Student: The target is the tail assembly chaperone of Ceetrepovirus. Its site is a mostly helical surface of acidic and hydrophobic residues, bordered by loops, and the binder is a nanobody.

Target sequence: MAKFEDMLTKAQARAKASKKNKEPFVIEIEGETYSIDYPDAQAYLEMSTLDESEILQQMKVVFRNNPRAFNALMRSLAGQPAEVIEVVLDEMFAFWNDDSLAQPGKSKA

Starting nanobody: QLQLVESGGGLVQAGGSMRLSCAASRNIFLYRLGWHRQAPGKQRELVAKIRSTETDYADSVKGRFTISRDNTKNTVYLQMNSLKVEDTAVYYCAALHIITMDLYWGQGTQVTVSS

Predicted complex (target, then binder):
């Protein structure tokens, strides 16, 4: 009989052995400070249902535990070039993730 | 899903130049893009990568290779100058989605530098 608790213990040990940064990302927008949590398992599962072109929906999943930050960001984008979105998201995910483009290539095939 | 198709490879004399292109099947906005290469019997290695604001190169190609992107054409380029025999490899285009961290690879294009 498989027990979820045993699977959870194994997964947590694997995650802890990882050197992955999971600290909250802190950003100041319009003079206010927001803390954005590293995406959890529910967020990753939700994102897996989205096409990579569905950027707004992916952002809503990433910010789901801090809607004030999401709203502040959306307001600050008004009148700005699209590159602002790329820079903000790239900075945020670079804070959490290693640059996998720098690693030896692993074919999906 | 995102598909990447490399082109522009072939045979070139040492000291020559070559430009590789990588056409993406979708908008490359929010992707980090890069070129890797794999010589026979060796591990695939990073050659160049480009983010929204910065480029980075392997030490072995600095000053000789230039990565660039054209988001309106969903295309990334690798300009290779002063080619050496040791640059001979299959060159792969790579794209990393900055949110999902999904990594996509092209099928590769052969570059052969003859002395």
């Amino acid at each position: 009989m498989a027990k979820f608790e045993d699977m959870l213990t194994k997964a947590q040990a694997r995650a802890k052995a990882s050197k992955k940064n999971k600290e909250p990302f802190v950003i100041e927008i319009e003079g206010e400070t927001y803390s954005i949590d590293y995406p959890d398992a529910q967020a990753y599962l939700e994102m897996s249902t989205l096409d990579e072109s569905e950027i707004l929906q992916q952002m809503k999943v990433v910010f789901r535990n801090n809607p004030r930050a999401f709203n502040a960001l959306m307001r600050s984008l008004a009148g700005q070039p699209a590159e602002v979105i790329e820079v903000v998201l790239d900075e945020m995910f670079a804070f959490w993730n290693d640059d996998s483009l720098a690693q030896p290539g692993k074919s999906k095939a | 899903q995102l598909q990447l198709v490399e082109s522009g490879g072939g045979l070139v004399q040492a000291g020559g130049s070559m430009r590789l292109s990588c056409a993406a099947s979708r908008n490359i906005f929010l992707y980090r893009l890069g070129w890797h290469r794999q010589a026979p019997g060796k591990q695939r290695e990073l050659v160049a990568k480009i983010r929204s604001t910065e480029t980075d190169y392997a030490d072995s190609v600095k000053g000789r290779f230039t990565i660039s992107r054209d988001n309106t054409k969903n295309t990334v380029y690798l300009q290779m100058n002063s080619l050496k025999v040791e640059d001979t490899a299959v060159y792969y285009c790579a794209a990393l989605h900055i949110i999902t961290m999904d990594l996509y690879w092209g099928q590769g294009t052969q570059v052969t530098v003859s002395s």

How should I read the results?

Tutor: Both the structures and the effects on binding are calculated, and it would take experiments to confirm them. Each round alters the current lead, the best design so far, and is compared with it. Residues are numbered sequentially along each chain, with no antibody numbering scheme.

Student: The first round is G34D in CDR1, where the binder's glycine only grazes target Leu101. What happens?

Tutor: Predicted binding is much weaker, and no reliable bound arrangement emerges. Aspartate probably needs room that glycine does not, and it puts a charge near a hydrophobic side chain. The starting design remains the current lead.

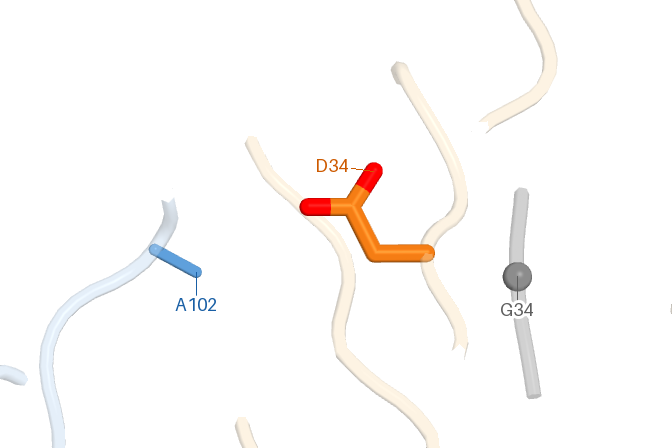
G34D near target Ala102, with the old residue in gray, the new one in orange and the target's residues in blue. The close-ups each come from a single predicted structure, whose polar contacts are dashed; the discussion ignores those that don't recur across predictions.

Student: Binder Arg32, also in CDR1, forms a salt bridge with target Asp90. What does R32S do?

Tutor: It is expected to reduce affinity sharply, and the nanobody can no longer be placed with confidence. Serine has no charge and may be too short to reach Asp90, so arginine stays.

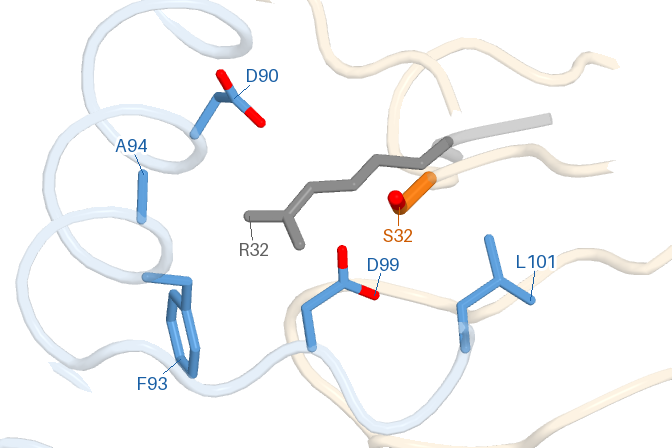
R32S with target Asp90, Phe93, Ala94, Asp99 and Leu101.

Student: In CDR3, Ile98 rests against target Leu89 and Asp90. How about I98Y?

Tutor: That design is far inferior by the score and is dropped. There is no dependable model of its complex, so I can only infer that a large aromatic ring fits poorly where isoleucine meets the helix.

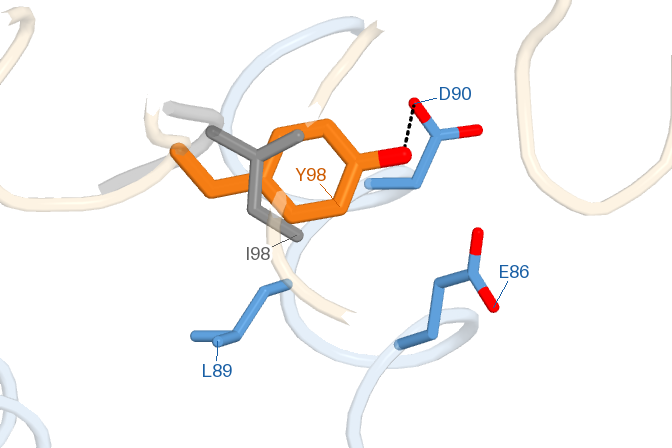
I98Y beside target Glu86, Leu89 and Asp90.

Student: What about L96I? That CDR3 leucine lies against target Leu101.

Tutor: Predicted binding is weaker, so leucine stays. Isoleucine still touches Leu101, but binder Trp105 loses its contact with target Gly105. Moving the side chain's branch closer to the backbone may disturb how this target loop lies along the nanobody.

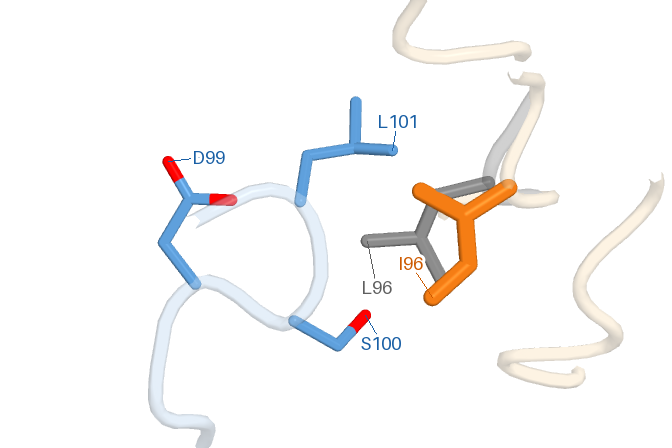
L96I with target Asp99, Ser100 and Leu101.

Student: CDR3's Leu103 makes only glancing contact with target Leu101 and Lys108. What comes of L103R?

Tutor: Predicted binding is about the same, and the current lead stands. The arginine forms a salt bridge with target Asp99, hydrogen-bonds to the backbone of Gln103, touches Gly105 and pairs backbone to backbone with Lys108. However, binder Lys49 loses its own bridge to Asp99, and binder Trp105 leaves Gly105. The gains and losses may simply cancel.

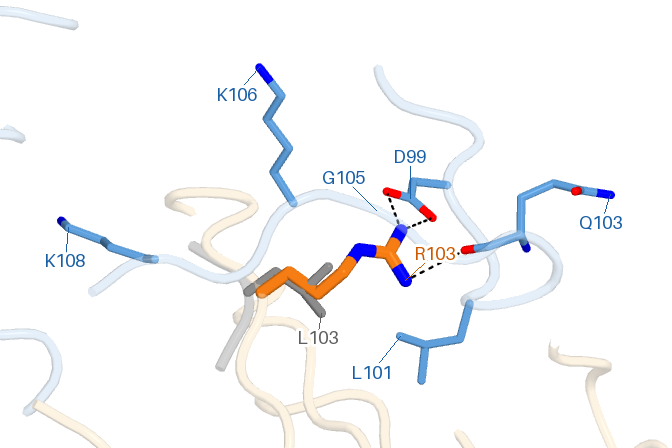
L103R among target Asp99, Leu101, Gln103, Gly105 and Lys108.

Student: Back to binder Arg32 and its salt bridge with target Asp90. How does R32N fare?

Tutor: It is inferior by the score, though less so than serine, and is not kept. Asparagine hydrogen-bonds to Asp90, while binder Trp105 loses contact with target Gly105. A neutral hydrogen bond seems to replace only part of what the charged pair offers in this design.

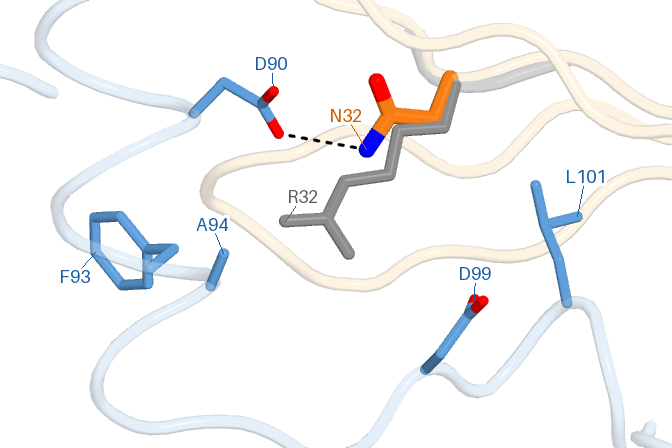
R32N alongside target Asp90, Phe93, Ala94, Asp99 and Leu101.

Student: Binder Asp102 in CDR3 has no consistent contact with the target. What is the effect of D102N?

Tutor: It is expected to enhance affinity greatly, and this design becomes the current lead. The asparagine hydrogen-bonds to target Glu52, and binder Thr100 now hydrogen-bonds to and rests against that glutamate too. Binder Arg32 gains a salt bridge with target Asp99, although binder Arg26 loses its bridge to Glu52. The old aspartate probably repels this acidic surface, whereas an amide of similar size can donate a hydrogen bond to it.

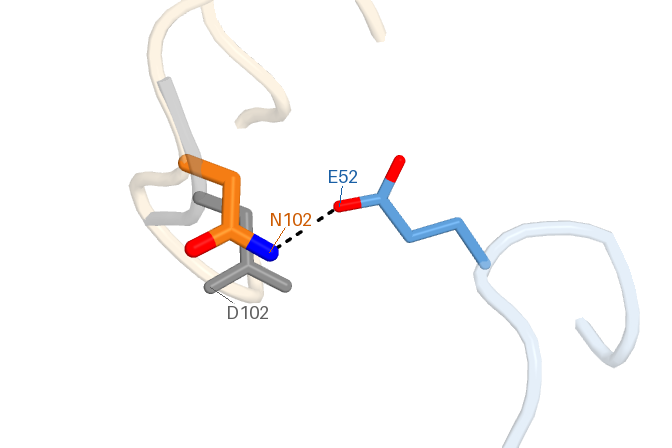
D102N beside target Glu52.

Student: With Asn102 carried forward, the next substitution is A94M. This CDR3 alanine just brushes target Leu101. What follows?

Tutor: Predicted binding is weaker, so alanine stays. Methionine finds no lasting partner, and the nanobody shifts on the target. Framework His36 loses its packing and hydrogen bond with target Leu101, and binder Lys49 loses its bridge to target Asp99. The longer side chain likely crowds that loop out of position.

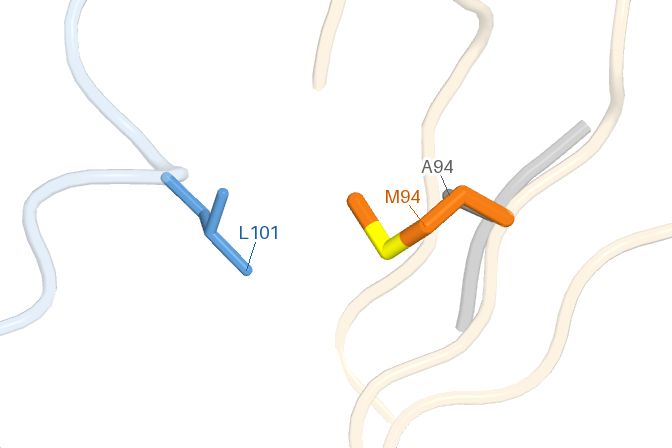
A94M near target Leu101.

Student: The binder's Met101, in CDR3, sits against target Asn97. What does M101Q give?

Tutor: It is superior by the score and joins D102N in the current lead. Glutamine keeps the Asn97 contact. Binder Ile98 gains packing with target Phe93, and binder Ile99 with target Leu89, while binder His36 loses packing with target Leu101. An amide may suit this polar loop better and let the neighboring isoleucines settle against the helix.

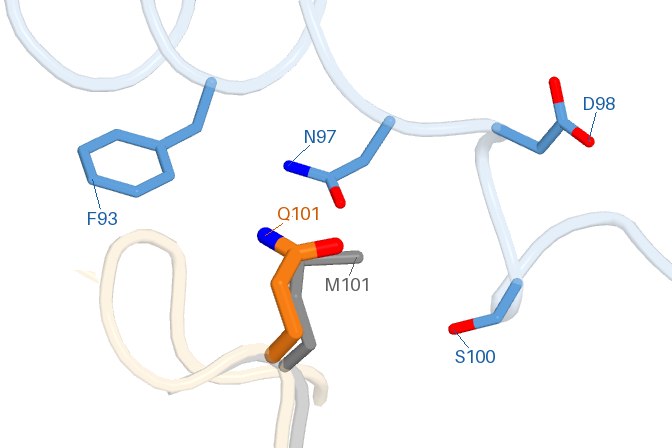
M101Q with target Phe93, Asn97, Asp98 and Ser100.

Student: CDR3's Ile99 now touches target Met47, Gln58, Leu89 and Phe93. And I99F?

Tutor: That substitution is expected to reduce affinity greatly and is set aside. Phenylalanine keeps those partners and adds target Val62, but binder Arg32 loses its bridge to target Asp99, and binder Leu103 comes away from target Leu101. The ring may fit this largely hydrophobic patch only by straining the rest of the interface.

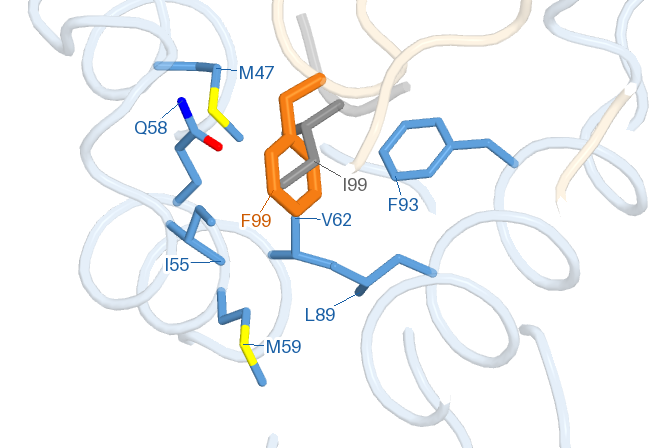
I99F among target Met47, Gln58, Val62, Leu89 and Phe93.

Student: The next round is I98R/T100S. Binder Ile98 contacts target Leu89, Asp90 and Phe93, while binder Thr100 touches and hydrogen-bonds to target Glu52. How does the pair do?

Tutor: Predicted binding is much weaker, and neither is kept. Arginine forms salt bridges with target Glu86 and Asp90 and still touches Leu89, but loses Phe93. Serine retains only the hydrogen bond to Glu52. Binder Ser52 gains contacts with target Val87 and Asp90, binder Phe29 trades target Ile55 for Ile85, and binder Leu30 loses Glu86 and Leu89. The new charge pairs apparently cannot offset the disrupted packing, though the two substitutions' effects cannot be separated.

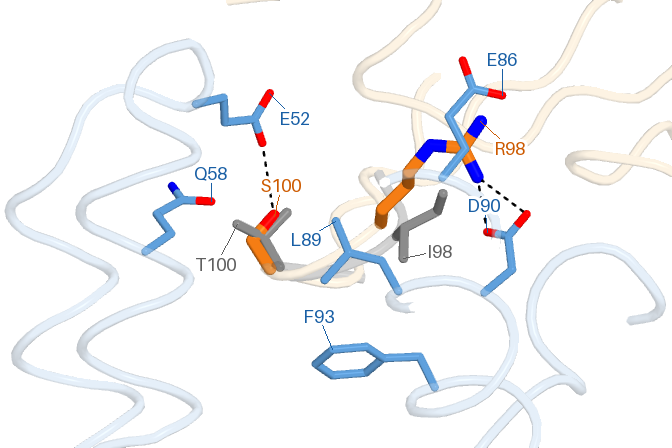
I98R/T100S with target Glu52, Glu86, Leu89, Asp90 and Phe93.

Student: In CDR1, Arg26 has a salt bridge with target Asp51. What happens with R26H?

Tutor: The design is about level by the score, so the current lead is unchanged. Histidine makes no persistent contact with the target. That suggests the bridge contributes little, perhaps because water competes for both charges.

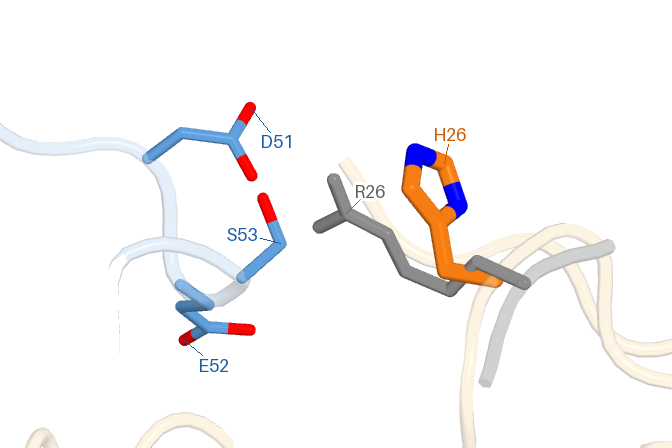
R26H near target Asp51, Glu52 and Ser53.

Student: Now L30M/R32N, both in CDR1. Leu30 touches target Ile55, Glu86 and Leu89, and Arg32 bridges to target Asp90 and Asp99. What is the result?

Tutor: Predicted binding is stronger, and both substitutions enter the current lead. Methionine keeps leucine's partners, adds target Ile85 and hydrogen-bonds to Glu86 through its backbone. Asparagine replaces the salt bridges with a hydrogen bond to Asp90. Binder Lys49 gains packing with target Leu101, and binder His97 a hydrogen bond to the backbone of target Glu52. Meanwhile binder Phe29 moves from target Ile55 to Ile85, and binder Ile98 loses target Phe93.

Since R32N alone is inferior by the score, flexible methionine may be compensating through a closer fit. But L30M is never tested alone, and CDR3 has changed since that round, so the credit belongs to the pair.

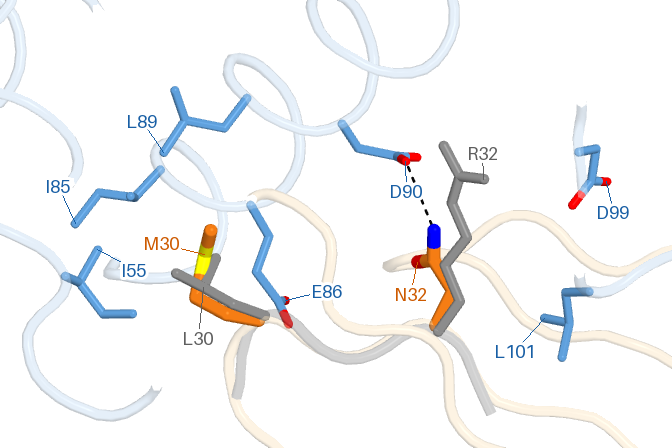
L30M/R32N with target Ile55, Ile85, Glu86, Leu89, Asp90 and Asp99.

Student: Binder Phe29 now lies against target Ala82, Ile85 and Glu86. What about F29Y?

Tutor: Expected affinity is essentially unchanged, and phenylalanine stays. Tyrosine still touches Ala82 and Glu86 and adds a hydrogen bond to the backbone of Ala82, but loses Ile85. It looks like an even trade of hydrophobic packing for a polar contact.

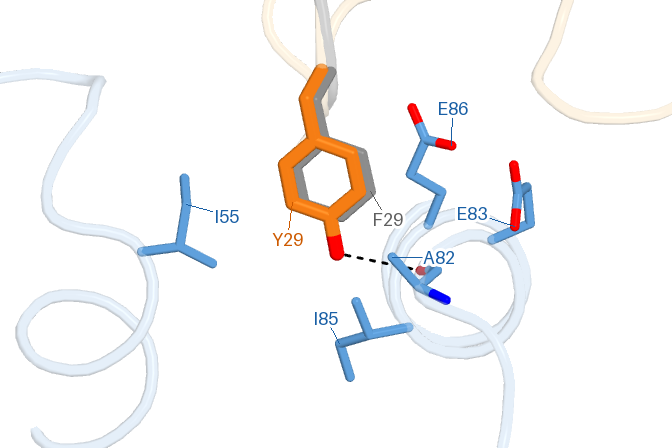
F29Y beside target Ala82, Glu83, Ile85 and Glu86.

Student: In the current lead, Ile99 contacts target Gln58, Leu89 and Phe93. How does I99Y turn out?

Tutor: It is far inferior by the score and is discarded, with no convincing placement on the target. Taken with phenylalanine, this suggests that aromatic rings are too bulky here. Burying tyrosine's hydroxyl could add a further cost.

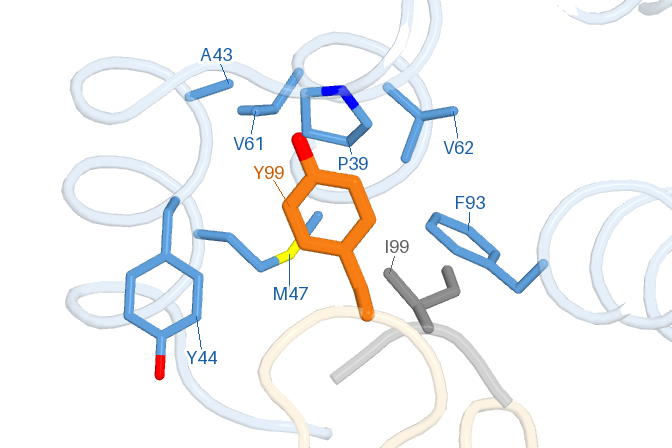
I99Y with target Tyr44, Met47, Val61, Val62 and Phe93.

Student: CDR2's Lys49 forms a salt bridge with target Asp99 and touches target Leu101. What does K49Q do?

Tutor: It is expected to reduce affinity, so lysine stays. Glutamine still touches Leu101 but offers Asp99 only a hydrogen bond. Binder Gln101 loses target Asn97, and binder Leu103 exchanges target Leu101 for Ser107. The positive charge probably helps hold this acidic loop in place.

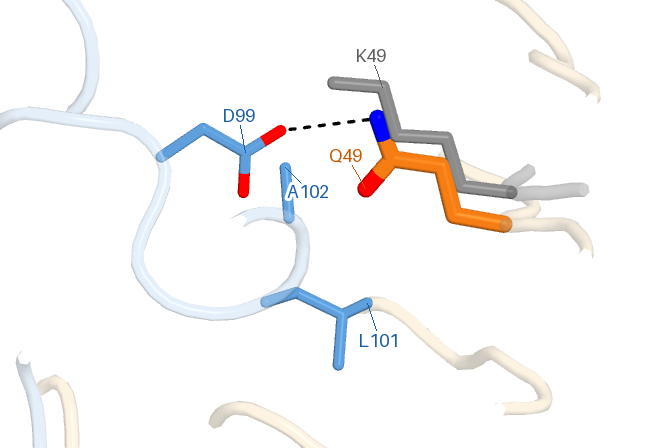
K49Q near target Asp99, Leu101 and Ala102.

Student: Which design comes out best overall?

Tutor: The one carrying L30M/R32N/M101Q/D102N. Its predicted binding is much stronger than that of the starting nanobody, and its interface is modelled with confidence.

Final sequence: QLQLVESGGGLVQAGGSMRLSCAASRNIFMYNLGWHRQAPGKQRELVAKIRSTETDYADSVKGRFTISRDNTKNTVYLQMNSLKVEDTAVYYCAALHIITQNLYWGQGTQVTVSS

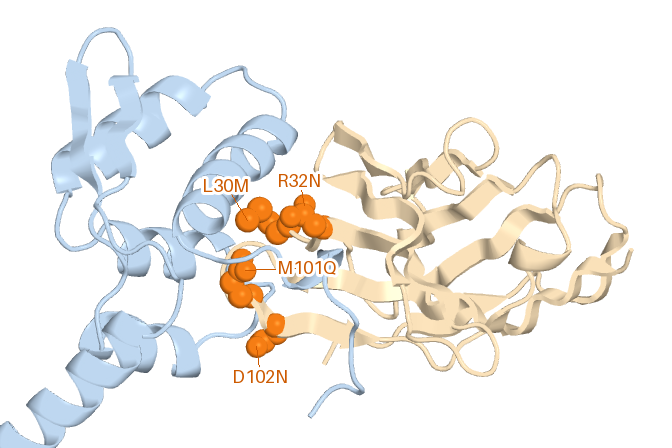
The final complex, with the target in pale blue, the binder in pale orange and the side chains of L30M/R32N/M101Q/D102N as orange spheres.

Student: So what does this target want from a binder?

Tutor: The predictions favor aliphatic side chains against the target's helices, with binder Met30, Ile98 and Ile99 covering the patch around target Ile55, Leu89 and Phe93. At binder position 29, phenylalanine and tyrosine serve about equally.

Around that patch, they favor hydrogen-bond donors and selected positive charges. Binder Asn102 and Thr100 meet target Glu52, binder Gln101 lies against target Asn97, and binder Lys49 pairs with target Asp99. Binder position 32 appears to need a partner for target Asp90, either arginine or, alongside Met30, asparagine. Binder Arg51 and Arg69 also bridge to target Asp90 and Glu86, respectively, though no round tests them.

The predictions argue against aromatic rings at binder positions 98 and 99, a negative charge at 102, and serine at 32. Near target Leu101, they favor keeping binder Leu96 and leaving Gly34 and Ala94 small. Extra contacts are worth seeking only when the rest of the interface can accommodate them.